Tuning an antibody against a Paenibacillus carrier domain

The target is a carrier domain-containing protein from Paenibacillus, and the sequence used here may be just one domain of it. The antibody's site is mostly helical, with a few loop residues, including the very start of the chain.

Target sequence: MTILERIRINLEENGIEISEDGSLVNVDSMSFISSIVCIEQEFEIEFPDGYLLIEEMSNIESLNYIVTQIISDQFCD

The binder is an antibody Fv with a heavy chain (HC) and a light chain (LC), and it starts as: VH: EVKLVESGEGLVKPGGSLKLSCAASGFTISDYNMSWVRQTPEKRLDWVAYISDSSRYTYYADTVKGRFTISRDNARNTLYLQMSSLKSEDTAMYYCTREQQYVVLAYNDVWGTGTTVTVSS VL: DIVMTQSQKFMSTSVGDRVSVTCKASQNIFFLLAWYQQKSGQSPKVVIYSASRRASGVPDRFTGSGSGTDFTLTISNVQSEDLAEYFCHQAFTDPETFGGGTKLEIK

Backbone model:
Amino acid sequence: MTILERIRINLEENGIEISEDGSLVNVDSMSFISSIVCIEQEFEIEFPDGYLLIEEMSNIESLNYIVTQIISDQFCD
Amino acid sequence: EVKLVESGEGLVKPGGSLKLSCAASGFTISDYNMSWVRQTPEKRLDWVAYISDSSRYTYYADTVKGRFTISRDNARNTLYLQMSSLKSEDTAMYYCTREQQYVVLAYNDVWGTGTTVTVSS
Amino acid sequence: DIVMTQSQKFMSTSVGDRVSVTCKASQNIFFLLAWYQQKSGQSPKVVIYSASRRASGVPDRFTGSGSGTDFTLTISNVQSEDLAEYFCHQAFTDPETFGGGTKLEIK
């Protein structure tokens, strides 16, 4: 299972839909925050507060890059 | 002690069907994410299909989507791959694999012995 | 799809040598790289995961290095049981992909 697939499962488990182009659709604040918490638990990471407002977190490919960058930063530390 | 053994090898014609089985011992397959990976005669490894521990999520390589179905029978501790509309490029050794559950970044820690599928006119 | 390229199909070595197997990803995969060893007539076995971490039971002479696009598996003090085919693998994004393999042989 890829990192992207693990992220997709966490989003879908929280009721977020993902379009064919990877866009997150019909997202409300509660489902998004719940997904972020689940992703943090899945990968043992913490999103910096600024990431919760970044437009790049509205697409699964960009989210995959962001999540993996955070994991990579913790791996090196 | 932990072991995966595939069965169901066969020689089939293009357009045919075949069902592969993978018997697990030494662990409970319902606790793990499981996959099928194939190795072509040229020794190339191709990922084929994935099933989550809950069986709620399945994923397929584009080359097999719509033709192959991954499933499991938890009572028999067995993973399956139902193959249909077989093509010559599906000729390979098929391995079932177990994903390591207790690491943040998963990898396939147990591989079966493999079973051969040959698709030939 | 991410293409994983192992440019050398064959490498010859002798017992006691140090050998390096390379793998290049077509795009940044960070450290999401594993190395699998396959001995003749056997199924693959993971030796390195997360680019540099040894799997359980793998000798210290196996080391993995690299990140981003360029990765190396180094085997120091090669032993006869290390003669195998080595495949790199990425699980960053869909689909999971493998390198074409590098076969390590004795001279």

Numbering is sequential along each chain. Binder residues are marked HC or LC, and unmarked ones belong to the target. Every structure and outcome here comes from computation, with nothing measured at the bench. Each step is compared with the best design so far, called the reference.

Q: Step 1 is LC Phe92Tyr/Asp94Leu. LC Phe92 rests against Asn64 and Thr68, and its backbone hydrogen-bonds to Leu4 and Asn64. LC Asp94 hydrogen-bonds to Thr2 but sits beside Glu5, another negative charge. How does the pair fare?

A: It ranks lower, so the starting design remains the reference. LC Tyr92 keeps only the Thr68 contact, and LC Leu94 touches Thr2 and Glu5 without a hydrogen bond. Neighbouring bonds to the backbone of Met1 and Ile3 also vanish, suggesting a looser hold on the target's first residues.

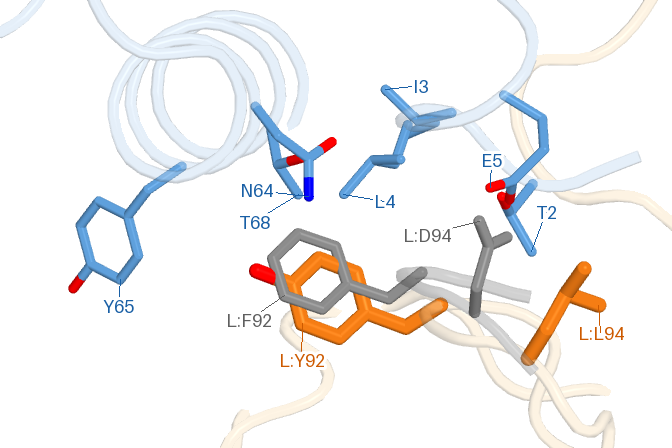
LC Phe92Tyr/Asp94Leu near Thr2, Leu4, Glu5, Asn64 and Thr68, with old side chains gray, new ones orange and target residues blue. These views use one predicted model apiece and draw its polar contacts as dashes; the text follows the consensus of the predictions, so the two can differ.

Q: Step 2 is HC Ala106Tyr, in the third HC binding loop, where the alanine only grazes Arg6. What does a much larger side chain do?

A: It is predicted to strengthen binding, and this design becomes the reference. HC Tyr106 lies against Arg6 and hydrogen-bonds to it, while LC Phe92 gains a backbone bond to Ile3. The ring probably offers the long arginine side chain a surface that a methyl group cannot.

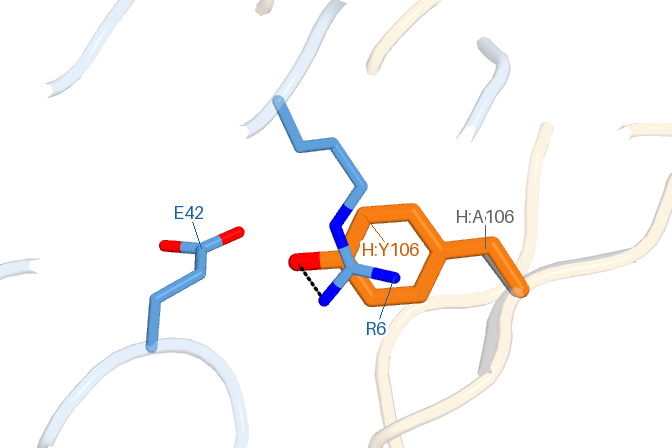
HC Ala106Tyr with target Arg6 and Glu42.

Q: Step 3 makes LC Asp94Leu alone, in the third LC loop. Is it worth trading the hydrogen bond to Thr2 for relief from the like charge of Glu5?

A: The trade is expected to hurt, and it is dropped. Leucine touches both residues, but the Thr2 bond goes, as do the backbone bonds from LC Ala91 and LC Phe92 to Ile3. The aspartate may help hold this loop in register with the target.

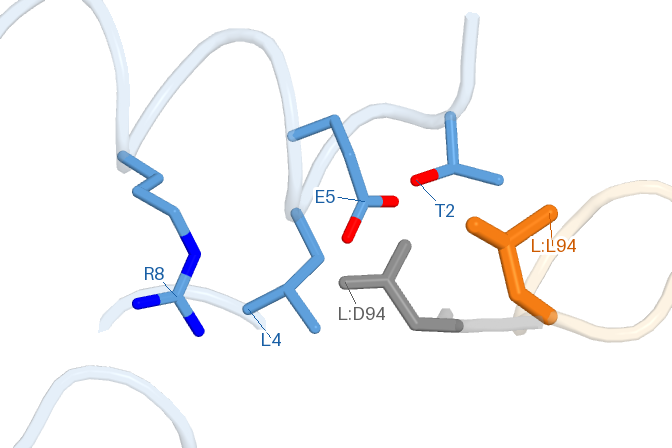
LC Asp94Leu with target Thr2, Leu4, Glu5 and Arg8.

Q: Step 4 applies LC Phe92Tyr/Asp94Leu with HC Tyr106 in place. Here LC Phe92 bonds through its backbone to Ile3, Leu4 and Asn64 and leans on Asn64, Tyr65 and Thr68, while LC Asp94 still bonds to Thr2. Does the new background matter?

A: The pair again ranks lower and is not kept. LC Tyr92 is left with just Thr68, and LC hydrogen bonds to Met1, Thr2, Ile3 and Leu4 are lost. Since the leucine is unfavorable by itself, the tyrosine's share remains unknown.

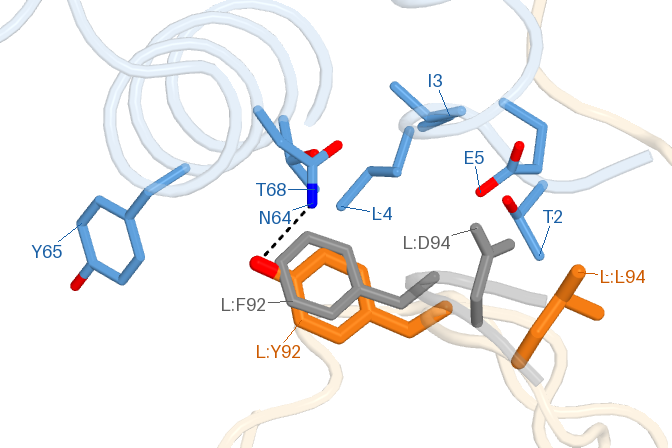
LC Phe92Tyr/Asp94Leu with target Thr2 through Glu5, Asn64, Tyr65 and Thr68.

Q: Step 5 moves to the first LC loop with LC Asn28Lys/Leu32Ile. The asparagine brushes Tyr65, and the leucine sits against Ile3. What follows?

A: The design ranks higher, and both changes join the reference. LC Ile32 touches Thr68 as well as Ile3, while LC Lys28 only skims Tyr65 and Gln69. LC Phe92 gives up its backbone bond to Ile3. Isoleucine branches closer to the backbone and may fit this space better, though neither change is tested alone.

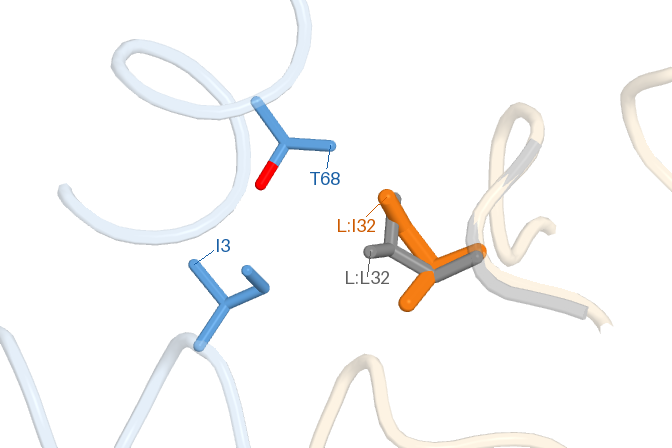
LC Leu32Ile with target Ile3 and Thr68.

Q: Step 6 tries LC Asp94Leu on this updated reference, where the aspartate touches and hydrogen-bonds to Thr2, still near Glu5. How does leucine do here?

A: It is predicted to weaken binding greatly, so the aspartate stays. Leucine again meets Thr2 and Glu5 with no hydrogen bond. LC Ser50 picks up Phe75, but contacts elsewhere with Met1, Ile3 and Glu13 disappear, hinting that the Thr2 bond helps position both chains.

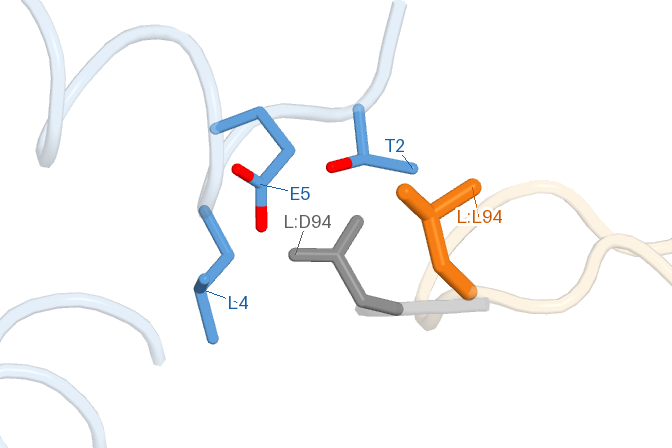
LC Asp94Leu with target Thr2, Leu4 and Glu5.

Q: Step 7 combines HC Tyr57Gln/LC Ile32Leu. The tyrosine, in the second HC loop, lies against Ile9 and Glu13 and hydrogen-bonds to the latter. The isoleucine spans Ile3 and Thr68. What is the effect?

A: This design ranks far lower and is set aside. HC Gln57 keeps the Ile9 contact and the hydrogen bond but no longer nestles against Glu13, and LC Leu32 reaches only Ile3. Thinner packing in two places is a plausible cause, but the cost cannot be divided between them.

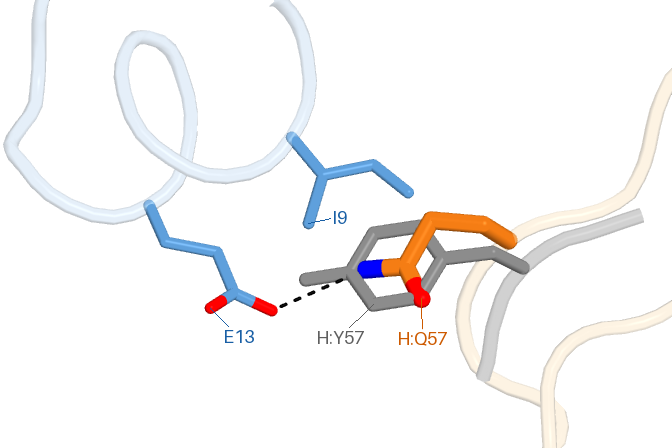
HC Tyr57Gln with target Ile9 and Glu13.

Q: Step 8 is LC Thr93Tyr/Asp94Asn. The threonine contacts Leu4, and the aspartate bonds to Thr2. What happens with an aromatic ring at one position and a neutral amide at the other?

A: Together they are expected to hurt badly, and neither is kept. LC Tyr93 touches and hydrogen-bonds to Glu61 and Tyr65, but LC Asn94 hardly reaches Thr2 or Glu5, and the loop's backbone bonds to Ile3 and Leu4 break. The new contacts apparently cannot replace that backbone pairing.

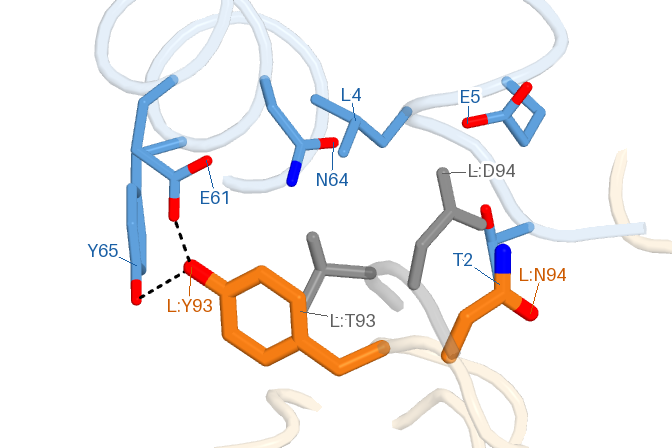
LC Thr93Tyr/Asp94Asn with target Thr2, Leu4, Glu5, Glu61 and Tyr65.

Q: Step 9 is HC Leu105Arg. This leucine in the third HC loop makes only glancing contact with Ile3 and Arg6. How is a positive charge received?

A: Predicted binding weakens sharply, and the leucine is retained. The arginine finds no lasting partner. Although HC Val103 gains Glu44 and HC Tyr106 gains Ile3, HC Val104 loses its backbone bond to Arg6 and its contacts with Phe43 and Glu44. A long cation near Arg6 may rearrange the loop, so even a lightly engaged residue can matter.

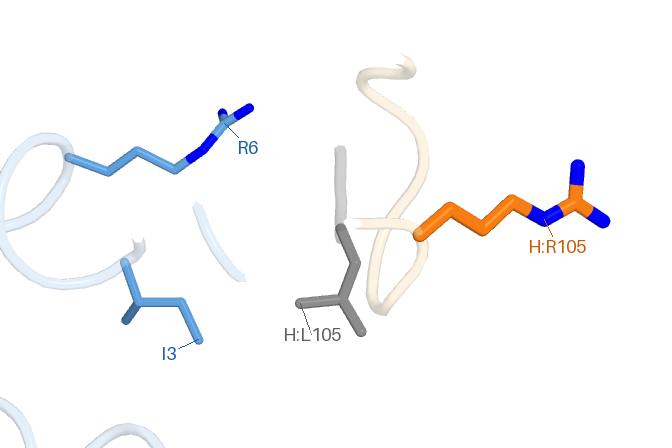
HC Leu105Arg with target Ile3 and Arg6.

Q: Step 10, LC Phe30Ile, replaces a ring that lies across Tyr65, Thr68 and Gln69. What does a smaller, branched side chain do?

A: The ranking is about level, and the reference stands. Isoleucine meets the same residues, and LC Phe31 adds a contact with Thr68. This position seems to accept hydrophobic bulk with or without a ring.

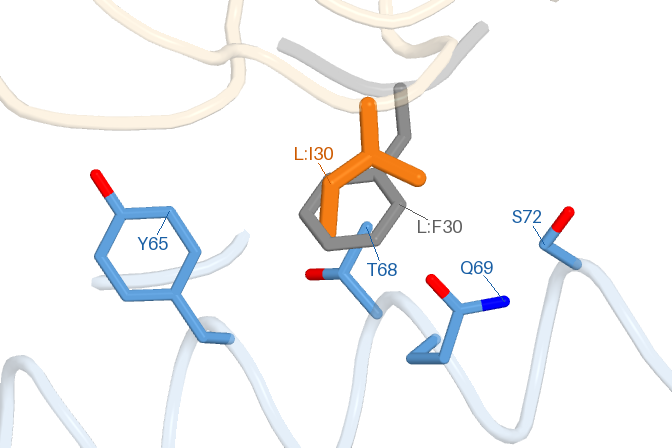
LC Phe30Ile with target Tyr65, Thr68, Gln69 and Ser72.

Q: Step 11 is HC Tyr106Trp/LC Ile32Lys. In the reference, the tyrosine rests on Arg6 and the isoleucine on Ile3 and Thr68. How do a bigger ring and a charged side chain compare?

A: They rank much lower and are discarded. HC Trp106 touches Ile3, Arg6 and Phe43 and bonds to the Met1 backbone, and HC Glu99 gains a salt bridge to Arg6. However, LC Lys32 lacks the Thr68 contact, and the hydrogen bonds from HC Tyr57 to Glu13 and HC Val104 to Arg6 are gone. Crowding by tryptophan, a charge against hydrophobic Ile3, or both could be responsible.

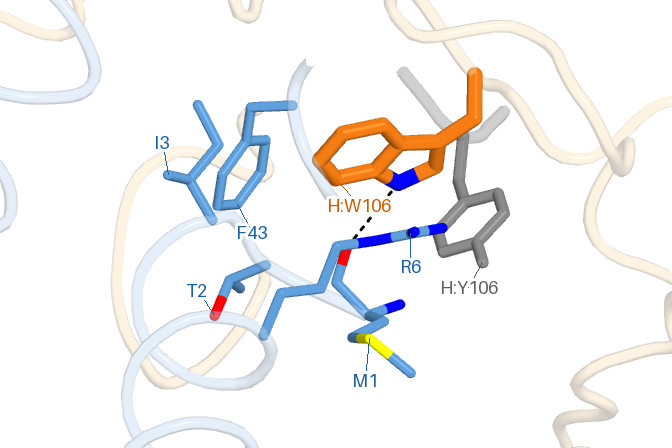
HC Tyr106Trp with target Met1, Ile3, Arg6 and Phe43.

Q: Step 12 pairs HC Val104Ile/LC Thr93Pro. The valine sits against Phe43 and Glu44 with its backbone bonded to Arg6, and the threonine touches Leu4. What comes of it?

A: A large weakening of binding is predicted, so the reference is unchanged. The variant cannot be placed reliably on the target, which leaves no contacts to explain the result. Proline might distort the LC loop, or isoleucine might be too bulky, but both are guesses.

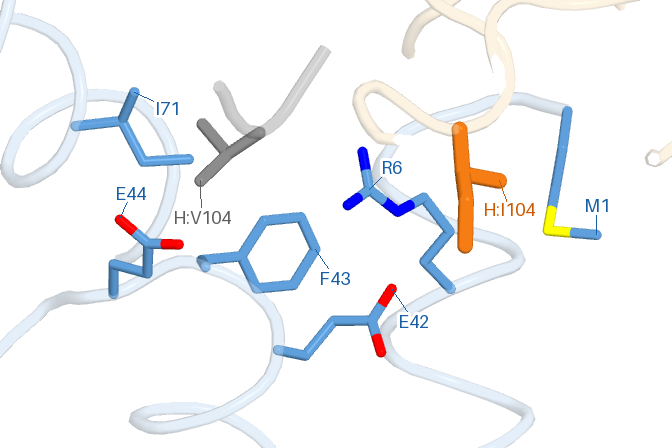
HC Val104Ile, laid onto the earlier design's pose, with target Arg6, Phe43 and Glu44.

Q: Step 13 is HC Tyr59Phe, removing the hydroxyl from a ring in the second HC loop that just brushes Glu5. Does it make a difference?

A: Predicted binding is essentially unchanged, and the tyrosine stays. Phenylalanine settles more fully against Glu5, but the hydroxyl appears to matter little either way.

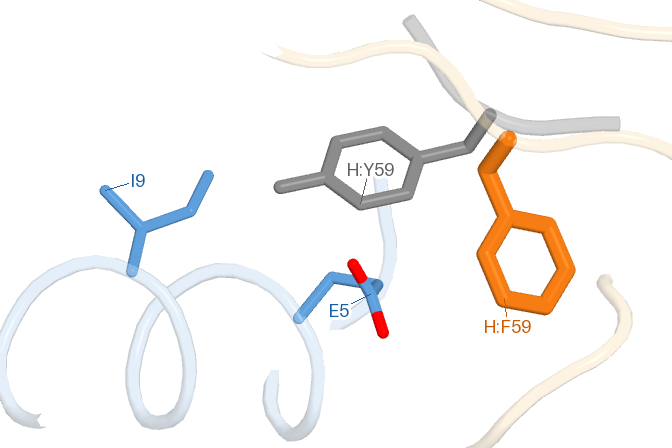
HC Tyr59Phe with target Glu5 and Ile9.

Q: Step 14 is HC Ser52Ile/LC Lys28Arg. The serine is at the edge of contact with Met1, as the lysine is with Tyr65 and Gln69. What do larger side chains bring?

A: The design ranks about the same and is not adopted. HC Ile52 now presses on Met1, LC Arg28 hydrogen-bonds to Gln69, and LC Phe92 regains its backbone bond to Ile3. The contacts do not explain why these additions bring no clear gain.

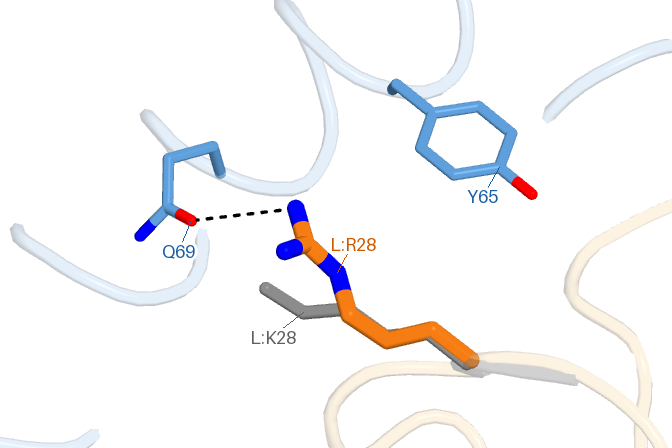
LC Lys28Arg with target Tyr65 and Gln69.

Q: Step 15 is LC Asp94His. The aspartate bonds to Thr2 next to the negative Glu5. How does a polar ring without that negative charge fare?

A: It is expected to hurt considerably and is rejected. Histidine touches and hydrogen-bonds to Glu5, and the LC gains contacts with Phe75 and a backbone bond to Ile3, yet this position lets go of Thr2. Leucine and asparagine lose the Thr2 hydrogen bond too, making that the likeliest common cause.

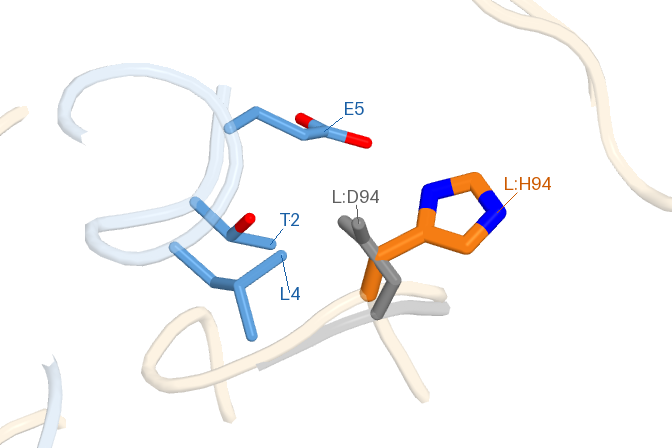
LC Asp94His with target Thr2, Leu4 and Glu5.

The best design overall is the reference from step 5, carrying HC Ala106Tyr and LC Asn28Lys/Leu32Ile. It ranks far higher than the start, and its interface is predicted with confidence.

Final sequence: VH: EVKLVESGEGLVKPGGSLKLSCAASGFTISDYNMSWVRQTPEKRLDWVAYISDSSRYTYYADTVKGRFTISRDNARNTLYLQMSSLKSEDTAMYYCTREQQYVVLYYNDVWGTGTTVTVSS VL: DIVMTQSQKFMSTSVGDRVSVTCKASQKIFFILAWYQQKSGQSPKVVIYSASRRASGVPDRFTGSGSGTDFTLTISNVQSEDLAEYFCHQAFTDPETFGGGTKLEIK

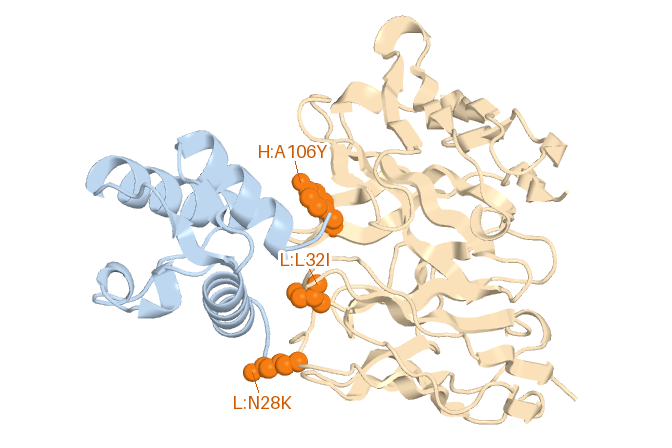
The whole final complex, with the target pale blue, the binder pale orange and the side chains that differ from the start as orange spheres.

The predictions favor a binder that grips the target's first few residues with hydrogen bonds. HC Glu99 and LC Glu96 bond to the Met1 backbone, LC Asp94 bonds to Thr2, and the backbones of LC Ala91 and LC Phe92 pair with Ile3 and Leu4. Aspartate is preferred at LC position 94 despite nearby Glu5.

Around that core, they favor well-fitted aromatic and hydrophobic side chains: HC Tyr106 on Arg6, HC Tyr57 on Ile9 and Glu13, HC Val104 on Phe43 and Glu44, and probably LC Ile32 between Ile3 and Thr68. LC Phe30, LC Phe31 and LC Phe92 cover the helix from Asn64 to Ser72. Isoleucine is tolerated at LC position 30, as is phenylalanine at HC position 59.

They argue against leucine or histidine at LC position 94 and arginine at HC position 105. Tryptophan at HC position 106, lysine at LC position 32, and tyrosine or proline at LC position 93 are suspect, though each is seen only alongside another change. In these models, extra contacts do not pay when they cost the Thr2 hydrogen bond or the backbone bond to Arg6.